# Mutating an antibody Fv against an archaeal histone-domain protein

The target is an archaeal transcription factor CBF/NF-Y/archaeal histone domain-containing protein.

Target sequence: MPEIILSSQAERILREKGAKRVSKKGAKMFALAIQDFGSGIADFVVFIAKQAKKKTILKKDVESVVAQIEKKKQRFGLN

Starting heavy (HC) and light (LC) chains, each numbered sequentially: VH: QVQLVQSGAEVRKPGASVKVSCKASGDGFSIHNLSWVRQAPGQGLEWMGGILPALGLTNYAQAFQGRVTITANESTSTAYMELSSLRSEDTAIYYCARKGFLHSELLYWGAGTLVTVSS VL: DIQMTQSPSTLSASIGDRVTITCRASEGIRDNLAWYQQKPGKAPKLLIYKASTLQSGAPSRFSGSGSGTDFTLTISSLQPDDFATYYCQQSLPMPYTFGGGTKLEIK

A model of the two together, with the target as the first chain:
Amino acid sequence: MPEIILSSQAERILREKGAKRVSKKGAKMFALAIQDFGSGIADFVVFIAKQAKKKTILKKDVESVVAQIEKKKQRFGLN
Amino acid sequence: QVQLVQSGAEVRKPGASVKVSCKASGDGFSIHNLSWVRQAPGQGLEWMGGILPALGLTNYAQAFQGRVTITANESTSTAYMELSSLRSEDTAIYYCARKGFLHSELLYWGAGTLVTVSS
Amino acid sequence: DIQMTQSPSTLSASIGDRVTITCRASEGIRDNLAWYQQKPGKAPKLLIYKASTLQSGAPSRFSGSGSGTDFTLTISSLQPDDFATYYCQQSLPMPYTFGGGTKLEIK
């Protein structure tokens, strides 16, 4: 249960979306939710780099995953 | 809390395709990676690939690249695995399995779908 | 890909025995190691995640240890319900890979 995404940064995101008050438990839970979802995306980013036999995650590796996400959003086809 | 209900057993001839479904109940279908894992008779477990439904991200193990397609329908909370160009070696139980919160480990498993490939 | 080498492939033991099963990764995976129990005709069931954390509902006689490349599953006092096949699995990078399994038979 390590906190990789800081609760304070999660709180900033909530405030940017209009939250006036954010409880400590609320910020922590949101941080954990972001971390969990982000870890799922990271699996695909790391996989792409590994297929290319790279030891370093480059901007273009992340961009490849973002491009896949954008393609789904544009063609929003039901799976 | 999460249940994965898989489609029924299938029989196919070599060269055909099969599509197995996995319907999720409970929360979190779209935002958690879901994997397909197979097990040939008397053999171990083999990860085939996975999907993150909300973002449409897919990865396939090299052994199945080009033959497997994993898709998801978010409105029905259903994942699909299609395997083409079937061979007798593809006879196996095919499981869908989904990660739990905060961990990559496969916490929720379907009961499996037997696919038999015979001439 | 990270290969997971599991031993022994078959283990015979008596009720009440302390049982250990080992798993070795071909590369360091820190603590990203899971243990599954599978009974005949059933799907695998998660027992332990993050190398040593017991999954909710799993009996306390199960424990996991190790980090890096060498991992152990221990059953402190074997019960009849523990007759099953056990698999380790690394979850650090895709593709996720499984050990070959250990079939635990009651002597």

All structures and outcomes here are computed from predicted models of the interface, not measured.

## LC Tyr96→Arg

Problem: What does LC Tyr96→Arg do in CDR-L3?

Solution: It performs about like the starting design in silico. Tyrosine's hydrogen bond to target Asp43 becomes a salt bridge. However, HC Asn33 loses its hydrogen bonds to target Asp43 and the Gly40 backbone, and HC Leu52 leaves target Ile41, which may cancel the gain.

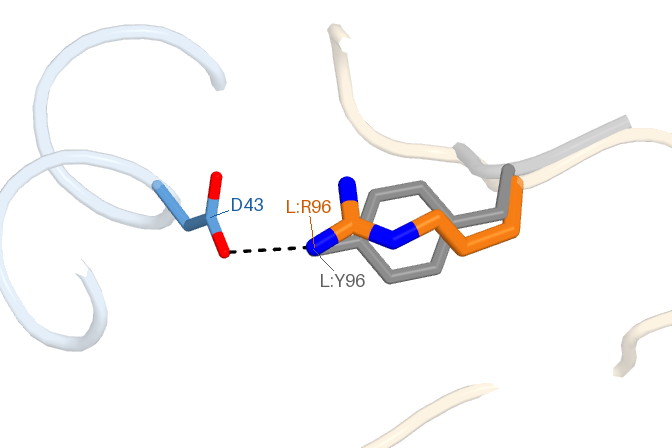
LC Tyr96→Arg beside target Asp43, with the old side chain gray, the new one orange and target residues blue. Throughout, dashed lines are the polar contacts of just the one model drawn; the text follows the consensus of the predictions, so the two can differ.

## HC Ala54→Met

Problem: How does HC Ala54→Met fare in CDR-H2?

Solution: Predicted binding is essentially unchanged. The backbone still hydrogen-bonds to target Lys72, and the longer side chain reaches target Phe37. An added hydrophobic contact does not guarantee an improvement.

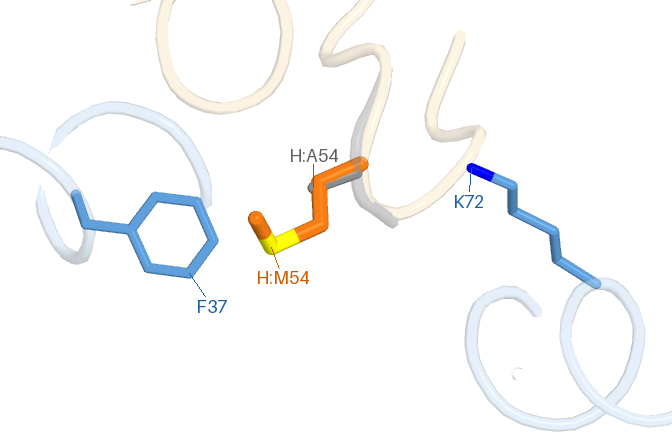
HC Ala54→Met with target Phe37 and Lys72.

## HC Leu57→Tyr

Problem: What follows from HC Leu57→Tyr, also in CDR-H2?

Solution: This variant is expected to be a weaker binder. Leucine nestles against target Phe44, Val65, Gln68 and Ile69, a largely nonpolar helical surface. The tyrosine variant cannot be placed reliably, so a poor fit for the ring is only an inference.

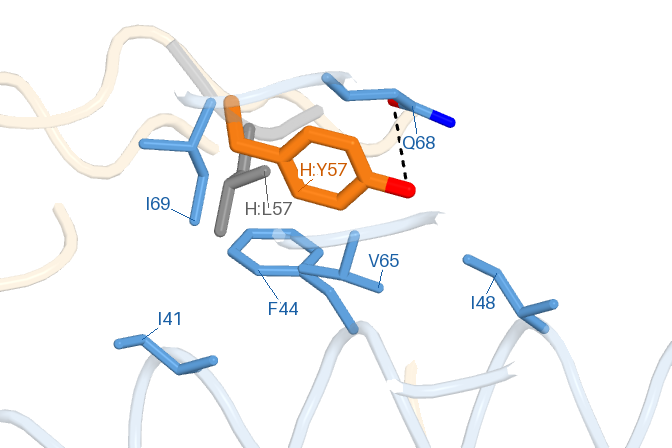
HC Leu57→Tyr among target Ile41, Phe44, Val65, Gln68 and Ile69.

## HC Phe101→Pro

Problem: How does CDR-H3 respond to HC Phe101→Pro?

Solution: The mutation is predicted to destabilize the complex. Phenylalanine lies across target Met29, Leu32, Ala33 and Asp36. Proline offers less surface and constrains the backbone, but its own contacts are unknown because the modelled arrangement is uncertain.

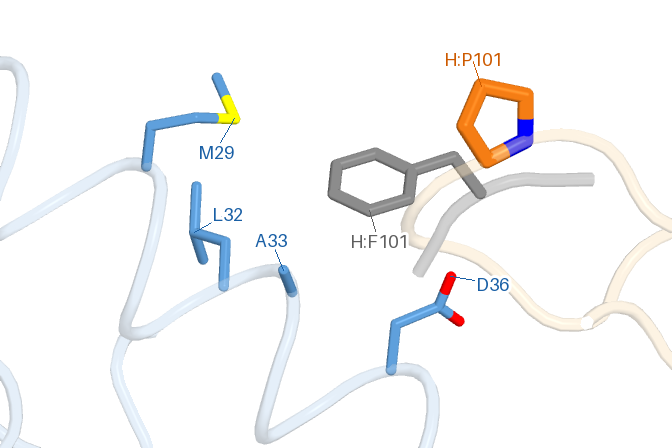
HC Phe101→Pro with target Met29, Leu32, Ala33 and Asp36.

## HC Phe101→Leu

Problem: And HC Phe101→Leu, at the same position?

Solution: It underperforms in silico, with no dependable binding geometry. Leucine is hydrophobic and leaves the backbone free, so the patch around target Met29 and Ala33 may need the breadth of an aromatic ring.

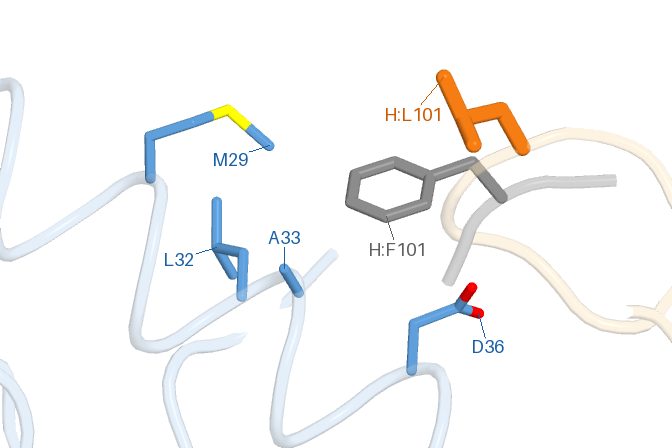
HC Phe101→Leu with target Met29, Leu32, Ala33 and Asp36.

## HC Lys99→Arg

Problem: What does HC Lys99→Arg change in CDR-H3?

Solution: It is expected neither to help nor to hurt. Arginine keeps lysine's salt bridge to target Asp36 and adds a hydrogen bond to that residue's backbone. Either positive side chain seems to serve.

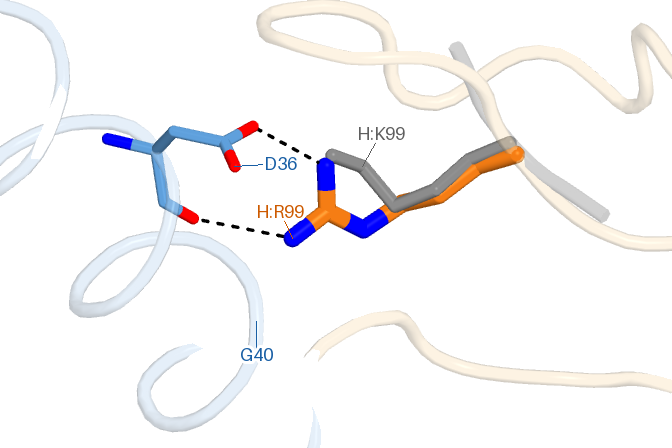
HC Lys99→Arg near target Asp36 and Gly40.

## HC Leu57→Ile

Problem: What happens when HC Leu57→Ile swaps isomers in CDR-H2?

Solution: The swap is predicted to diminish binding, and the Fv's placement becomes uncertain. Isoleucine matches leucine in size but branches nearer the backbone. With the tyrosine result, this suggests that the surface around target Phe44 and Val65 is selective about shape.

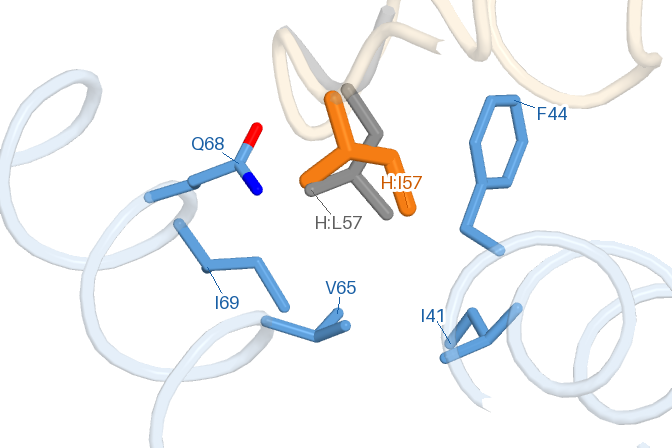
HC Leu57→Ile among target Ile41, Phe44, Val65, Gln68 and Ile69.

## LC Tyr96→Phe

Problem: What is the effect of LC Tyr96→Phe, which removes a hydroxyl?

Solution: The variant is about level with the running best in silico. The hydrogen bond to target Asp43 disappears, leaving the ring only grazing it, and HC Pro53 loses its backbone hydrogen bond to target Lys72. As arginine also performs similarly, the exact interaction at LC position 96 seems to matter little.

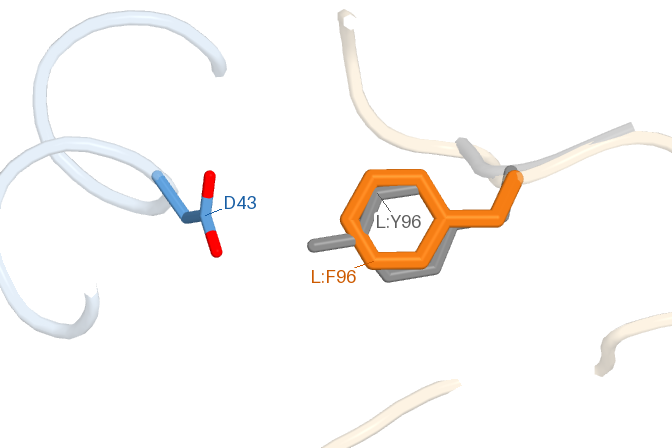
LC Tyr96→Phe beside target Asp43.

## HC Leu55→Asn

Problem: How does HC Leu55→Asn play out in CDR-H2?

Solution: It is expected to hurt. Leucine rests on target Phe37, Ile41 and Ile69, which offer an amide no side-chain hydrogen-bonding partner. That mismatch is plausible, though the variant's structure is too uncertain to confirm it.

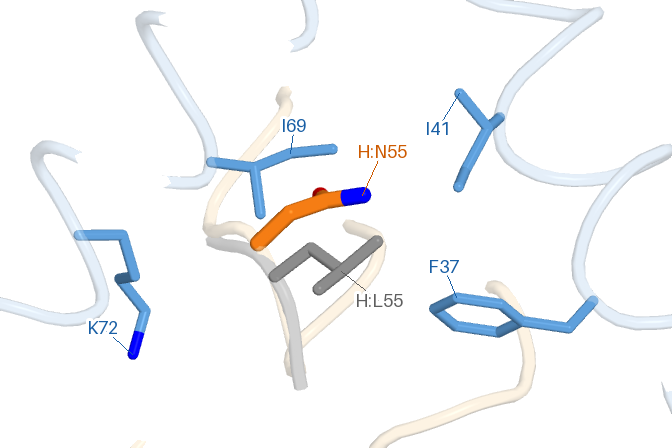
HC Leu55→Asn with target Phe37, Ile41, Ile69 and Lys72.

## HC Ile31→Phe

Problem: What does HC Ile31→Phe do in CDR-H1?

Solution: Predicted binding hardly moves. Either side chain leans on target Phe37. Hydrogen bonds from the HC Ala54 backbone to target Lys72 and from LC Tyr96 to target Asp43 drop out. The running best is still the starting design.

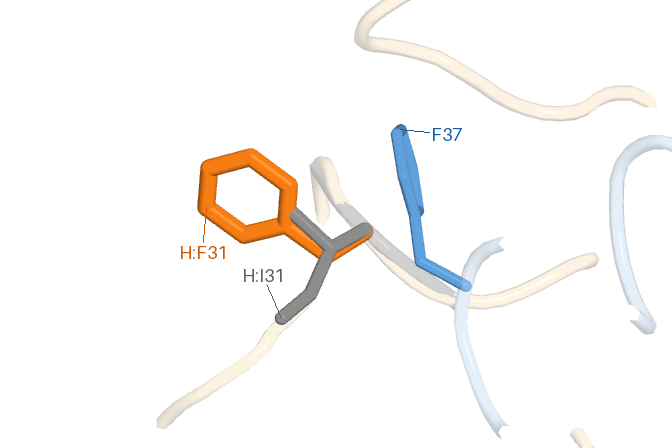
HC Ile31→Phe beside target Phe37.

## HC Leu55→Thr

Problem: Back in CDR-H2, how does HC Leu55→Thr compare?

Solution: It is predicted to boost binding and joins the running best. Threonine keeps the contacts with target Phe37, Ile41 and Ile69. HC Leu52 now meets target Gly40 and HC Ala54 meets target Phe37, although HC Asn33 loses its hydrogen bond to the Gly40 backbone. Unlike asparagine, threonine has a methyl group for nonpolar packing, and its compactness may let the loop settle closer.

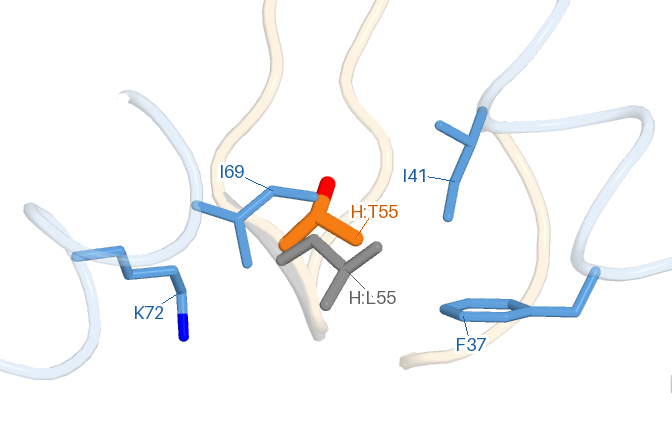
HC Leu55→Thr with target Phe37, Ile41, Ile69 and Lys72.

## HC Phe101→Asp

Problem: With HC Thr55 in place, what does HC Phe101→Asp do?

Solution: The variant is expected to be a weaker binder. Aspartate abandons target Met29, Leu32 and Ala33 and only brushes Asp36, a like charge. HC His32 loses its hydrogen bond to target Asp36, and HC Ala54 leaves target Phe37. Repulsion may contribute, but loss of the ring is what this variant shares with proline and leucine.

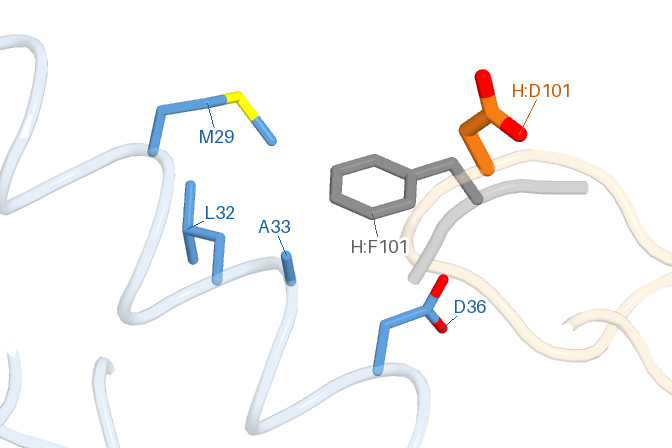
HC Phe101→Asp with target Met29, Leu32, Ala33 and Asp36.

## HC Leu57→Ile alongside Thr55

Problem: How does HC Leu57→Ile behave now that HC position 55 is threonine?

Solution: It is predicted to destabilize the complex severely. Again no trustworthy geometry emerges to show what replaces leucine's packing on target Phe44, Val65, Gln68 and Ile69. The preference for leucine holds in both backgrounds.

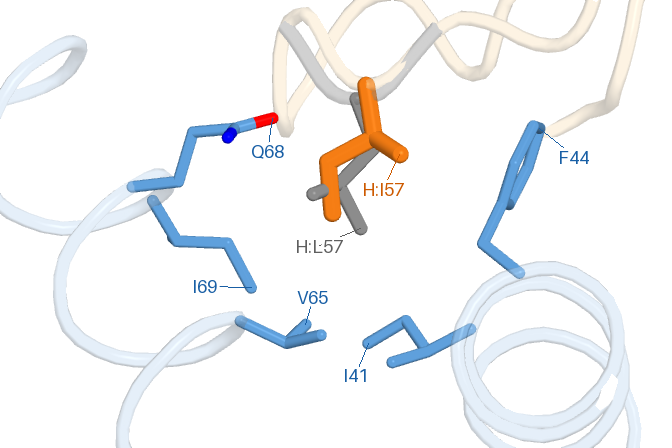
HC Leu57→Ile, alongside Thr55, among target Ile41, Phe44, Val65, Gln68 and Ile69.

## HC Asn59→Gly

Problem: What comes of HC Asn59→Gly, which removes a CDR-H2 side chain?

Solution: This variant is expected to be a much stronger binder and becomes the running best. Asparagine presses against target Phe44 and Phe47, whereas glycine scarcely reaches them. The backbone of neighboring HC Tyr60 gains a hydrogen bond to target Gln51. Removing a polar amide from beside aromatic rings may ease desolvation and let the main chain approach.

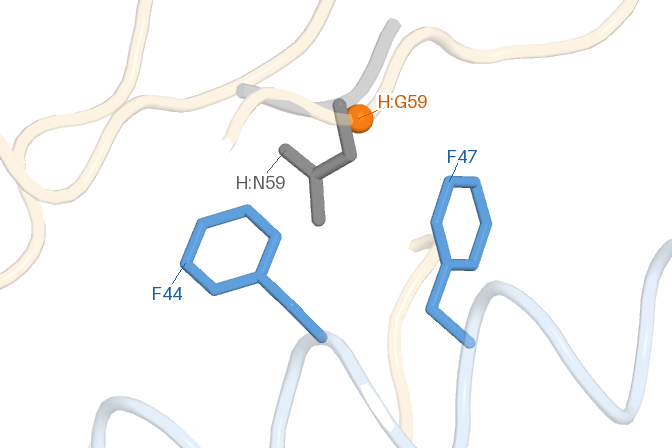
HC Asn59→Gly with target Phe44 and Phe47.

## LC Leu92→Arg

Problem: What does LC Leu92→Arg do in CDR-L3?

Solution: It matches the running best in silico, near enough, and is not kept. Leucine only skims target Asp43, and arginine finds no consistent partner. A salt bridge appears between LC Asp1 and target Lys50 without evident benefit.

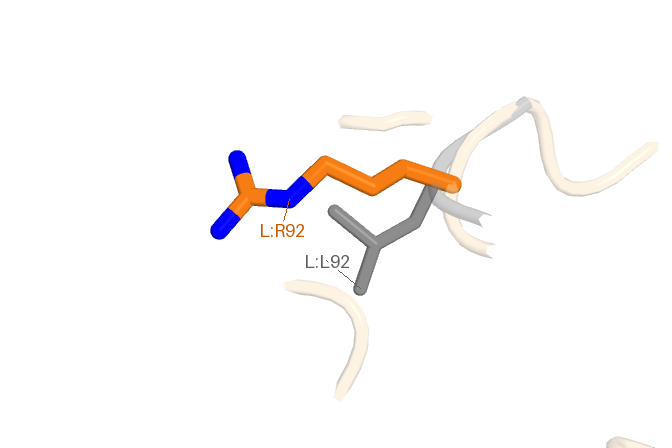
LC Leu92→Arg, with no target residue close enough to draw.

## LC Met94→Tyr

Problem: How does LC Met94→Tyr fare in the same loop?

Solution: It is predicted to stabilize the complex and is carried forward. Both side chains contact target Asp43, Phe44 and Phe47, so the partners alone do not explain the gain. A rigid aromatic ring may fit the phenylalanines better than flexible methionine does.

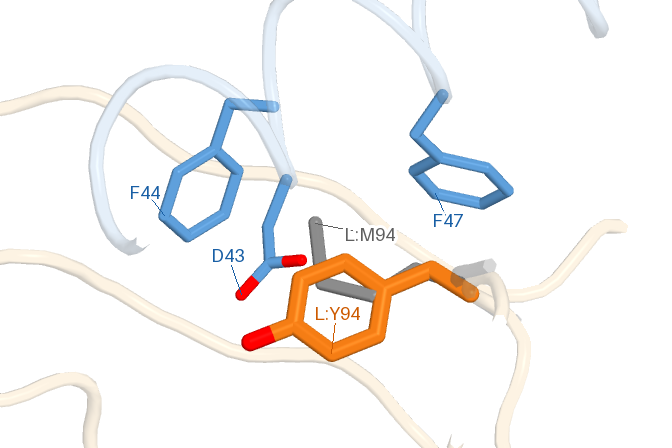
LC Met94→Tyr with target Asp43, Phe44 and Phe47.

## HC Gly50→Arg

Problem: What happens when HC Gly50→Arg adds a side chain to CDR-H2?

Solution: It underperforms by a wide margin in silico. Arginine packs against target Phe44, which glycine hardly touches, and the LC Tyr94 backbone gains a hydrogen bond to target Lys50. But HC Asn33 loses its packing on target Gly40 and its hydrogen bonds to Asp43 and the Gly40 backbone, the latter having returned in the running best. A bulky charge probably crowds this spot.

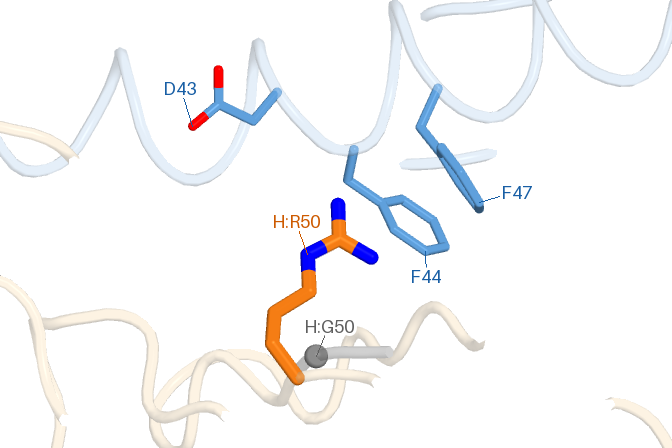
HC Gly50→Arg with target Asp43, Phe44 and Phe47.

## HC Gly100→Ser

Problem: What is the effect of HC Gly100→Ser in CDR-H3?

Solution: It is expected to make little difference and is not kept. Both residues make only glancing contact with target Asp36, so the hydroxyl apparently adds nothing useful.

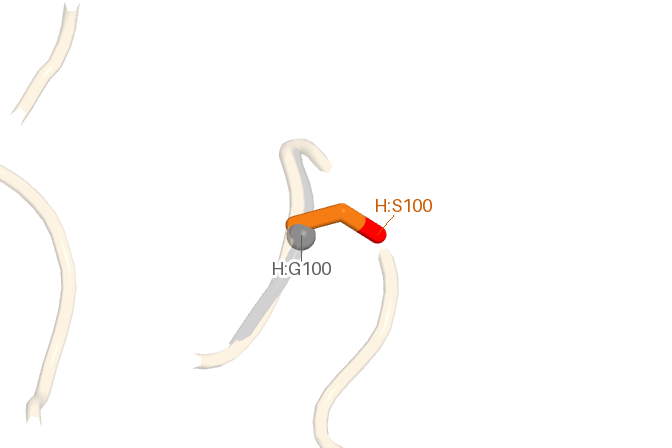
HC Gly100→Ser, with no target residue close enough to draw.

## What the target wants

The best design combines HC Leu55→Thr, HC Asn59→Gly and LC Met94→Tyr. It far outperforms the starting design in silico, and its interface is modelled with confidence.

Final sequences: VH: QVQLVQSGAEVRKPGASVKVSCKASGDGFSIHNLSWVRQAPGQGLEWMGGILPATGLTGYAQAFQGRVTITANESTSTAYMELSSLRSEDTAIYYCARKGFLHSELLYWGAGTLVTVSS VL: DIQMTQSPSTLSASIGDRVTITCRASEGIRDNLAWYQQKPGKAPKLLIYKASTLQSGAPSRFSGSGSGTDFTLTISSLQPDDFATYYCQQSLPYPYTFGGGTKLEIK

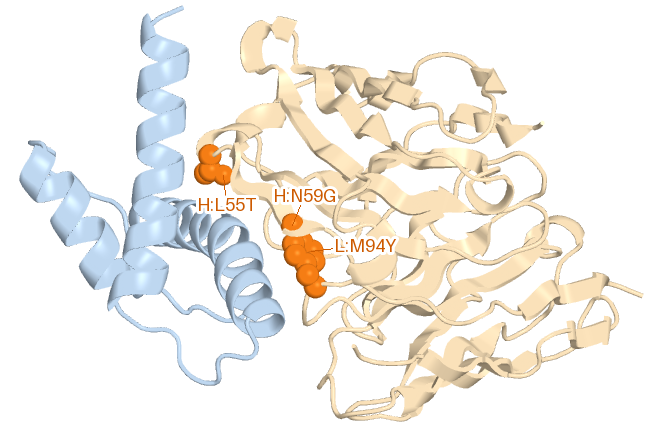
The final complex, with the target pale blue, the binder pale orange and side chains that differ from the start as orange spheres.

The predictions favor close-fitting cover of the target's nonpolar helical surface. CDR-H2 provides much of it: HC Leu52 on target Phe37, Gly40, Ile41 and Phe44, compact HC Thr55 on Phe37, Ile41 and Ile69, and HC Leu57 between Phe44, Val65 and Ile69. Aromatic rings are favored at HC position 101, against target Met29 and Ala33, and at LC position 94, against target Phe44 and Phe47. Near those phenylalanines, glycine is preferred at HC positions 50 and 59.

Polar contacts complete the modelled interface. Target Asp36 pairs with HC His32, the HC Leu102 backbone and a positive side chain at HC position 99. HC Asn33 hydrogen-bonds to target Asp43, while HC Glu74 and LC Asp1 form salt bridges with target Lys72 and Lys50, respectively.

The predictions argue against replacing HC Leu57 or Phe101, putting asparagine at HC position 55 or 59, and adding charged bulk at HC position 50. The mutations tried at HC positions 31, 54, 99 and 100 and LC positions 92 and 96 change little, even when they add contacts. On this target, fit appears to matter more than extra contacts.